Interviewer: The target is a pyridoxamine 5'-phosphate oxidase family protein from Nocardia.

Target sequence: MTGRFEGSQRKEILSATACWELLENHRLGRLATAADGRPDIIPVNYRAQDHTVYFKSAEGSKLAALTVNPQVAFEVDGMSENAAWSVVVHGTATVVQSFGEMAILDELGIEPWEKGAKYNYIAITADQVTGRRLSGVETV

Starting minibinder: SLSPSDKRLMGAELRRSIADEVRASDGSPEEKEAQFRAKLALFQEMFGFSDEEAEEMLEAFRAR

Predicted structure:
Amino acid sequence: MTGRFEGSQRKEILSATACWELLENHRLGRLATAADGRPDIIPVNYRAQDHTVYFKSAEGSKLAALTVNPQVAFEVDGMSENAAWSVVVHGTATVVQSFGEMAILDELGIEPWEKGAKYNYIAITADQVTGRRLSGVETV
Amino acid sequence: SLSPSDKRLMGAELRRSIADEVRASDGSPEEKEAQFRAKLALFQEMFGFSDEEAEEMLEAFRAR
């Protein structure tokens, strides 16, 4: 049995600029957390701006994991007819405390993924961004 | 940044999330498998799971 991807496929390492362009042009991603050896994946509606990822989180659910371990991975991926790509941000998640920053974020129209009574803005400050594109992917 | 064990745990959860999205999408079973294989290959490189783990993940995807 040969590998899942035959040797005619091309792998490309994306530049940081290309990674941030992809992040800025998409709105749905996945936040990965790991607190006390308990991984969790949270889909988030997000906005990337100024090398920072922002999303809203309902109070009382996801914030506990971030308080224990604020180091996160944030992932966005997509497919075209002949290519798949993925971008991962490794970074630190913090609750936005500045009322001025909150006002700016309110104008971006970020919808929370889960309904809740009250929300916080979470900012992921990137420590590293990586991305890959796999071209020549067989879909059938 | 992330420890190797946190990376593996996050990778496993991301794999499950990707499988669920692919299953919910439009397309034939063959198209869905190809989509999952492409994403799995990207995730294998990023999260470092073995070729054996990747094959197990693909087999689990096919079984559902």
């Amino acid at each position: 049995m040969t590998g899942r991807f035959e040797g005619s496929q091309r792998k490309e390492i994306l530049s940081a600029t290309a990674c941030w362009e992809l992040l800025e042009n998409h709105r749905l991603g996945r936040l990965a957390t790991a607190a006390d050896g308990r991984p969790d994946i949270i889909p988030v509606n997000y906005r990337a701006q100024d090398h920072t990822v922002y999303f809203k989180s309902a109070e009382g659910s996801k914030l506990a994991a971030l308080t224990v371990n604020p180091q996160v991975a944030f992932e966005v991926d997509g497919m075209s007819e002949n290519a798949a790509w993925s971008v991962v941000v490794h970074g630190t998640a913090t609750v936005v405390q500045s009322f001025g920053e909150m006002a700016i974020l309110d104008e971006l129209g970020i919808e929370p993924w889960e309904k809740g009574a009250k929300y916080n803005y979470i900012a992921i400050t990137a420590d590293q961004v990586t991305g890959r594109r796999l071209s020549g992917v067989e879909t059938v | 940044s992330l420890s190797p064990s946190d990376k593996r745990l996050m990778g496993a959860e991301l794999r499950r999330s990707i499988a669920d999205e692919v299953r919910a999408s439009d397309g034939s079973p063959e198209e869905k498998e190809a989509q999952f294989r492409a994403k799995l290959a990207l995730f294998q490189e990023m999260f470092g799971f073995s070729d054996e783990e990747a094959e197990e993940m693909l087999e689990a995807f096919r079984a559902r």

Designer: All structures and binding effects here are computed predictions, with no experimental measurements behind them.

Interviewer: What is the net effect of I18→P with A34→E on the starting binder?

Designer: A predicted loss in binding, so we keep the start. Neither design settles into a reliable pose, so contacts can't explain it. Proline may disrupt the binder's first helix, but the second-helix edit A34→E could also contribute.

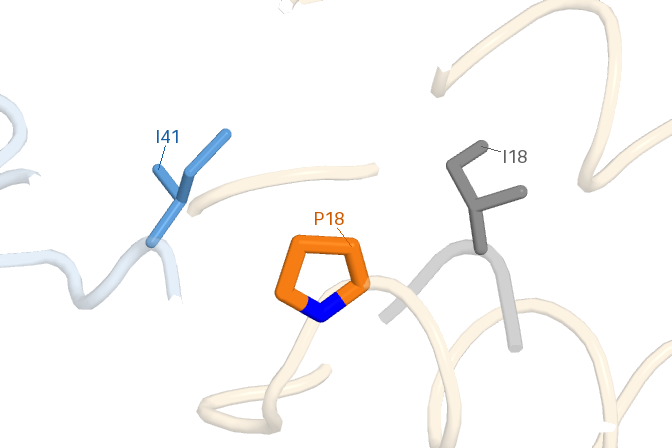
I18→P and target I41, with the old binder laid onto the new pose, the old side chain gray, the new one orange and target residues blue. These views use one predicted model apiece and draw its polar contacts as dashes; only those that persist from model to model count as bonds in the text.

Interviewer: Do E13→D and E31→L make the binder stickier?

Designer: No, it is predicted to be about equally sticky, and the start stays. Shortening an acid in the first helix and replacing another with leucine in the second still leaves the binder's placement uncertain.

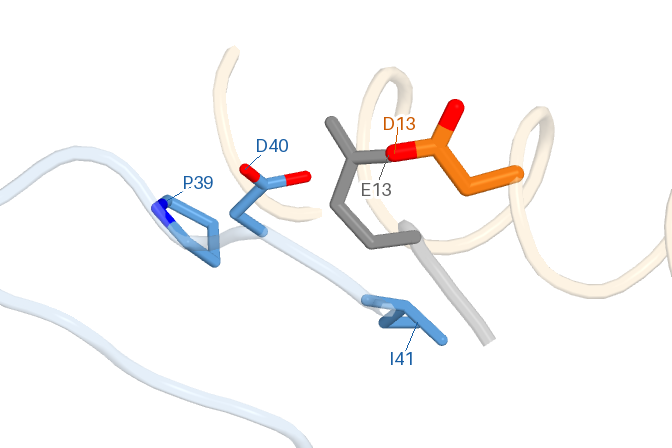
E13→D with target P39, D40 and I41.

Interviewer: Does it bind better with F43→L and M46→H?

Designer: Yes, predicted binding rises sharply, making this the best design so far. A credible pose now emerges. In the second helix, H46 hydrogen-bonds to target S86 and T130 and rests against them and V87, V88 and G131. L43 only grazes target E75. Histidine's flat, polar ring seems suited to those hydroxyl-bearing strands, though the edits arrive together and neither can claim the gain alone.

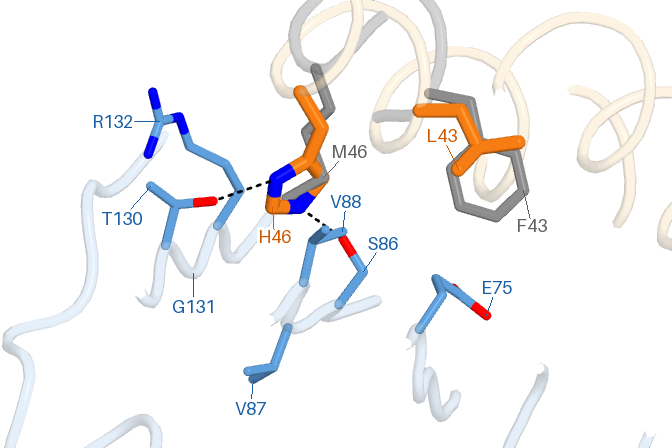
F43→L and M46→H with target E75, S86, V88, T130 and nearby residues.

Interviewer: I only have budget for improvements. Does adding L9→D and E13→M qualify?

Designer: It doesn't; predicted binding falls steeply. In the first helix, L9 covers target G37 and P39, while D9 reaches only P39. M13 keeps glutamate's contacts with target P39, D40 and I41. A short, charged side chain may cover that patch poorly, but either edit could be responsible.

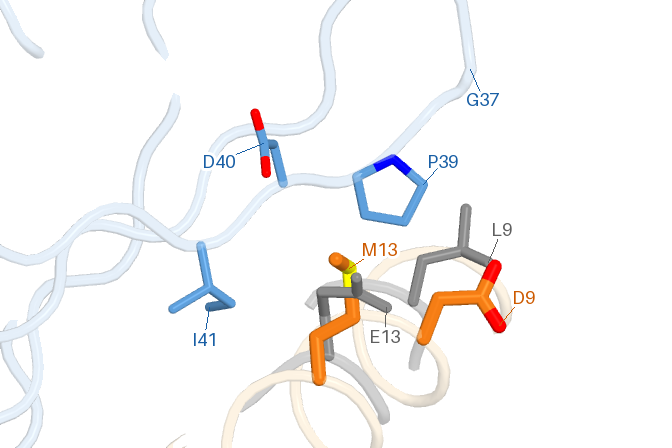
L9→D and E13→M with target G37, P39, D40 and I41.

Interviewer: Does the best design so far lose affinity with L42→I?

Designer: Yes, a lot of predicted affinity is lost. In the second helix, L42 nestles against target A84, W85, S86, R132, R133 and L134. Isoleucine loses R133, and the salt bridge from binder E45 to target R132 disappears. Both side chains are hydrophobic, so the site probably prefers leucine's shape, which branches farther from the backbone.

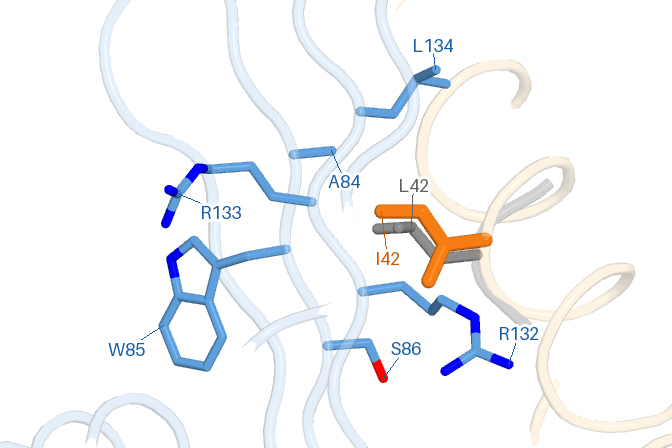
L42→I with target A84 to S86 and R132 to L134.

Interviewer: What is the net effect of L14→T?

Designer: A net loss in modelled binding. From the first helix, L14 touches target R30, A32, I41 and E75, whereas threonine keeps only E75. It is presumably too short and polar to fill that space.

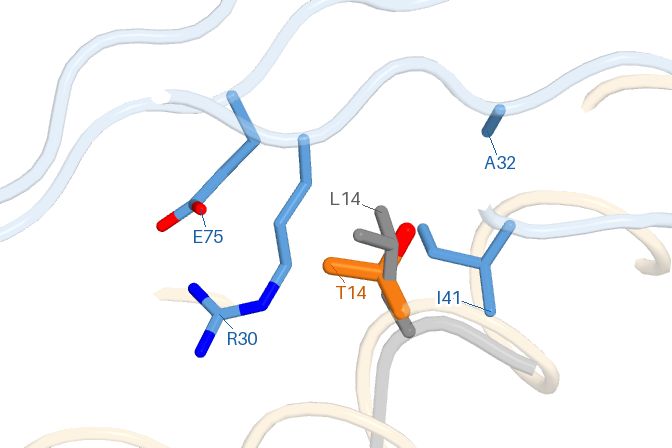
L14→T with target R30, A32, I41 and E75.

Interviewer: Does S1→L make the binder stickier?

Designer: No, less sticky by prediction. At the binder's loop-like tip, serine just brushes target Q71. Leucine adds a backbone hydrogen bond to Q71 and leans on target D127, so these contacts don't account for the decline.

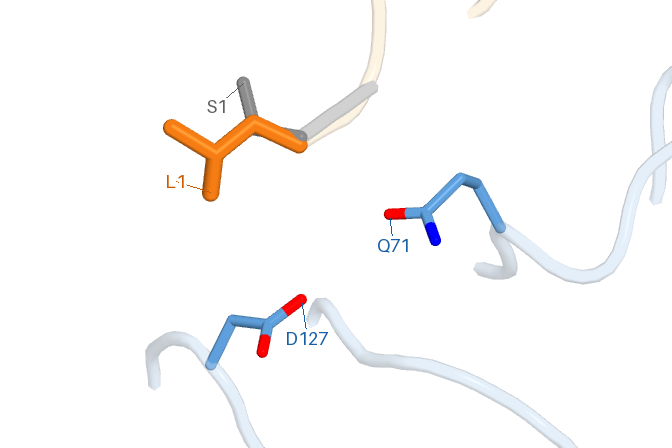
S1→L with target Q71 and D127.

Interviewer: Does it bind better with E21→R and H46→L?

Designer: No, it is predicted to bind far worse and has no dependable pose. E21, in the first helix, forms a salt bridge with target R30, which arginine would be expected to repel. Leucine also cannot make H46's side-chain hydrogen bonds. Either change could unseat the binder.

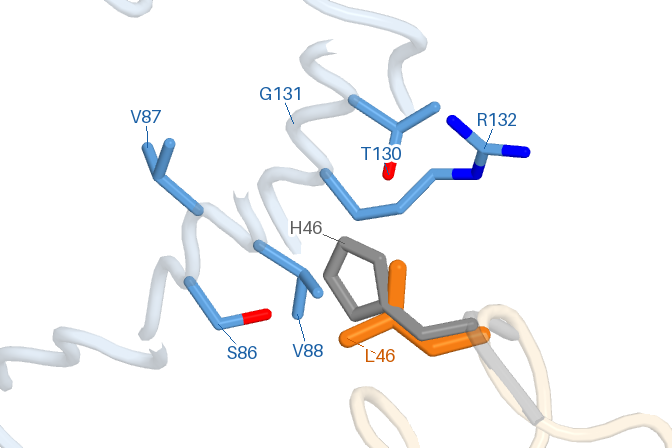
H46→L, with the variant laid onto the earlier pose, beside target S86 to V88 and T130 to R132.

Interviewer: Does M10→I with H46→M earn a place in my budget?

Designer: It doesn't; predicted binding goes down. M10, in the first helix, spans target A32, T33, A34, V72 and A73, but the shorter isoleucine misses V72 and A73. M46 lies against target S86, V88 and R132 without histidine's hydrogen bonds. Both changes plausibly cost something, and this design can't separate them.

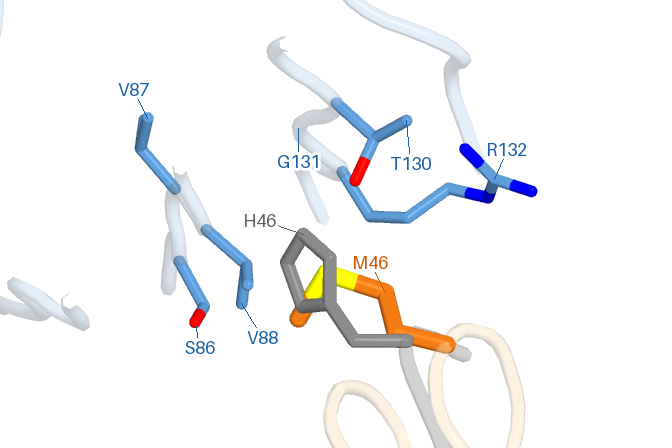
H46→M with target S86 to V88 and T130 to R132.

Interviewer: Is affinity lost with L9→K and E21→G?

Designer: Yes, the predicted loss is large. K9 still touches target P39 and hydrogen-bonds to the backbone of target G37, but G21 gives up the salt bridge to target R30. Glycine also tends to loosen helices. A new hydrogen bond from binder S17 to R30 doesn't rescue the pair.

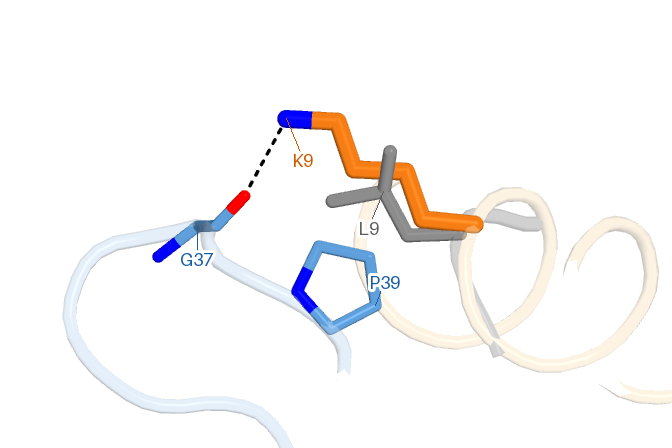
L9→K with target G37 and P39.

Interviewer: What does L2→T do to binding overall?

Designer: It brings a large predicted loss. L2, in the binder's opening loop, sits against target Q71, while threonine only skims target Q71, V72 and H90. Binder I18 also loses contact with target R30. Leucine's longer hydrophobic side chain may help hold this end down.

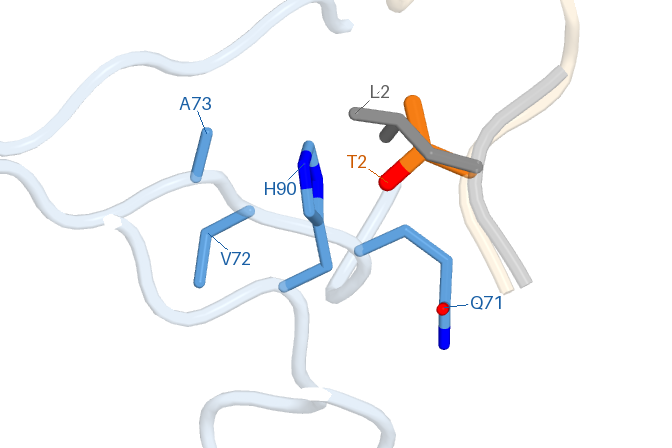
L2→T with target Q71, V72, A73 and H90.

Interviewer: Is the binder stickier with V22→I?

Designer: Yes, much stickier in the prediction. This becomes the best design so far, retaining L43 and H46. Neither valine nor isoleucine at this first-helix position makes lasting contact with the target, so contacts offer no explanation. The extra carbon might improve the binder's internal packing, but that is conjecture.

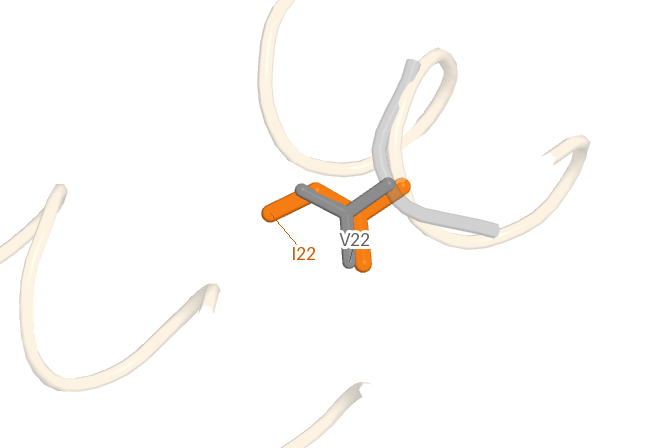
V22→I, with no target residue close enough to be drawn.

Interviewer: Does that design bind better with A38→K and L42→D?

Designer: No, predicted binding is far worse, and the pose becomes unreliable. In the second helix, A38 lightly touches target A84 and L134, beside the patch that L42 fills. Burying aspartate there is probably costly, and lysine may crowd the edge, though their effects aren't separated.

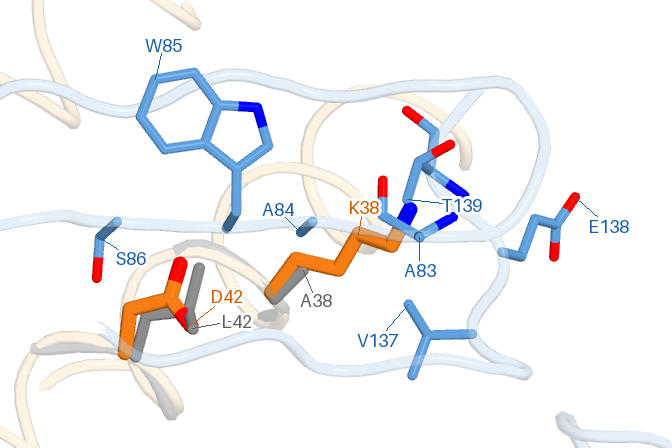
A38→K and L42→D, with the variant laid onto the earlier pose, near target A83 to S86 and V137 to T139.

Interviewer: Does S1→Q qualify as an improvement?

Designer: It doesn't; computed binding drops. In the best design so far, S1 makes a backbone hydrogen bond to target Q71, and glutamine keeps it. As with leucine, a larger side chain fares worse here for no reason evident in the contacts.

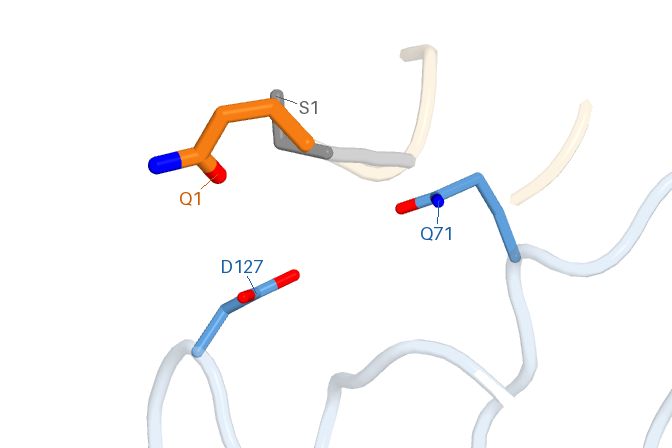
S1→Q with target Q71 and D127.

Interviewer: Do L9→D and E13→K cost affinity?

Designer: Yes, predicted affinity falls heavily. D9 leaves target G37 and P39 and scarcely reaches target A35. K13 hydrogen-bonds to the backbone of target T33 and A35 and keeps target P39 and I41, but loses D40. Binder D6 also loses its hydrogen bond to target N69. Every design with a charge replacing L9 does much worse, suggesting a hydrophobic preference, although each carries another edit.

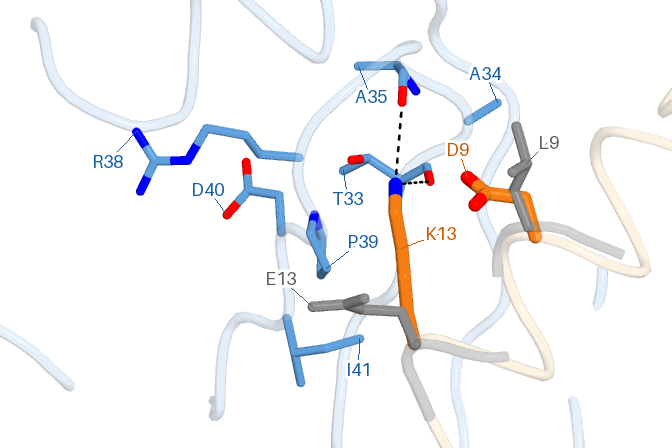
L9→D and E13→K with target T33 to A35 and R38 to I41.

Interviewer: What is the net effect of M10→Y?

Designer: A large predicted loss, with no trustworthy pose left. Flexible methionine fits between target A32 to A34 and V72 and A73, where a rigid tyrosine ring is probably too bulky.

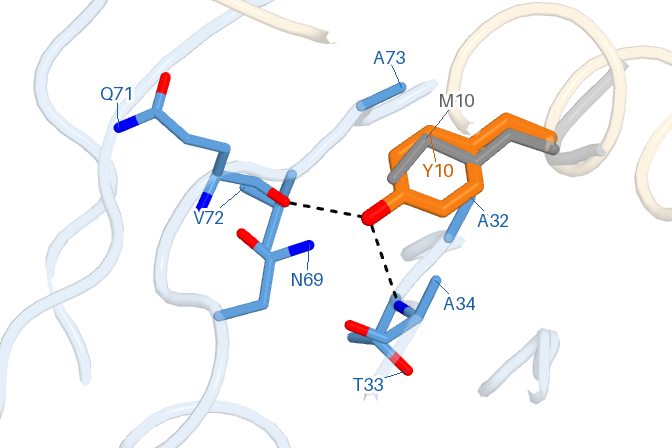
M10→Y with target A32 to A34, N69 and Q71 to A73.

Interviewer: Which design is best overall?

Designer: The one carrying F43→L, M46→H and V22→I, which has a confidently modelled interface and is predicted to bind far better than the start.

Its sequence is: SLSPSDKRLMGAELRRSIADEIRASDGSPEEKEAQFRAKLALLQEHFGFSDEEAEEMLEAFRAR

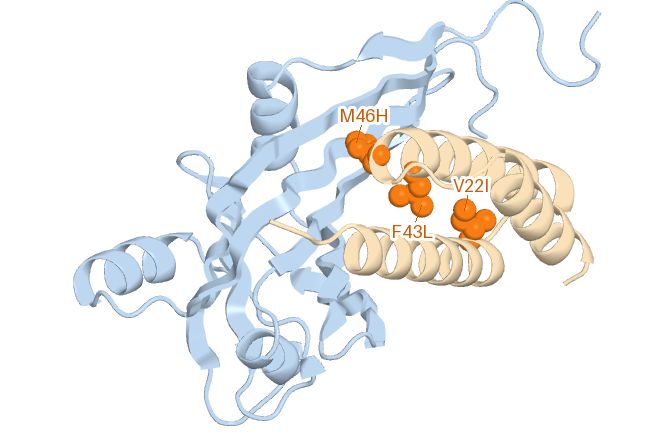
The final complex, with the target pale blue, the binder pale orange and side chains that differ from the start as orange spheres.

Interviewer: What does this target want from a binder?

Designer: The predictions favor two helices laid against its strands, with closely fitting hydrophobic side chains. Single edits support binder L2 by target Q71, M10 by target A32 and V72, L14 by target R30 and I41, and L42 by target W85 and R132. Binder I22 helps without steady target contact, and serine is the preferred residue tried at binder position 1.

Paired edits give more tentative support to binder L9 over target P39, an acid at binder 21 facing target R30, and binder H46 hydrogen-bonding to target S86 and T130, accompanied by L43. The final model also has salt bridges from binder K39 to target D77 and from binder E45 to target K11 and R132, neither position tested directly.

On the binder, the predictions argue against threonine at 2 or 14, an aromatic ring at 10, isoleucine at 42 and, less certainly, charge at 9 or 42. An added hydrogen bond alone is no sign of better predicted binding.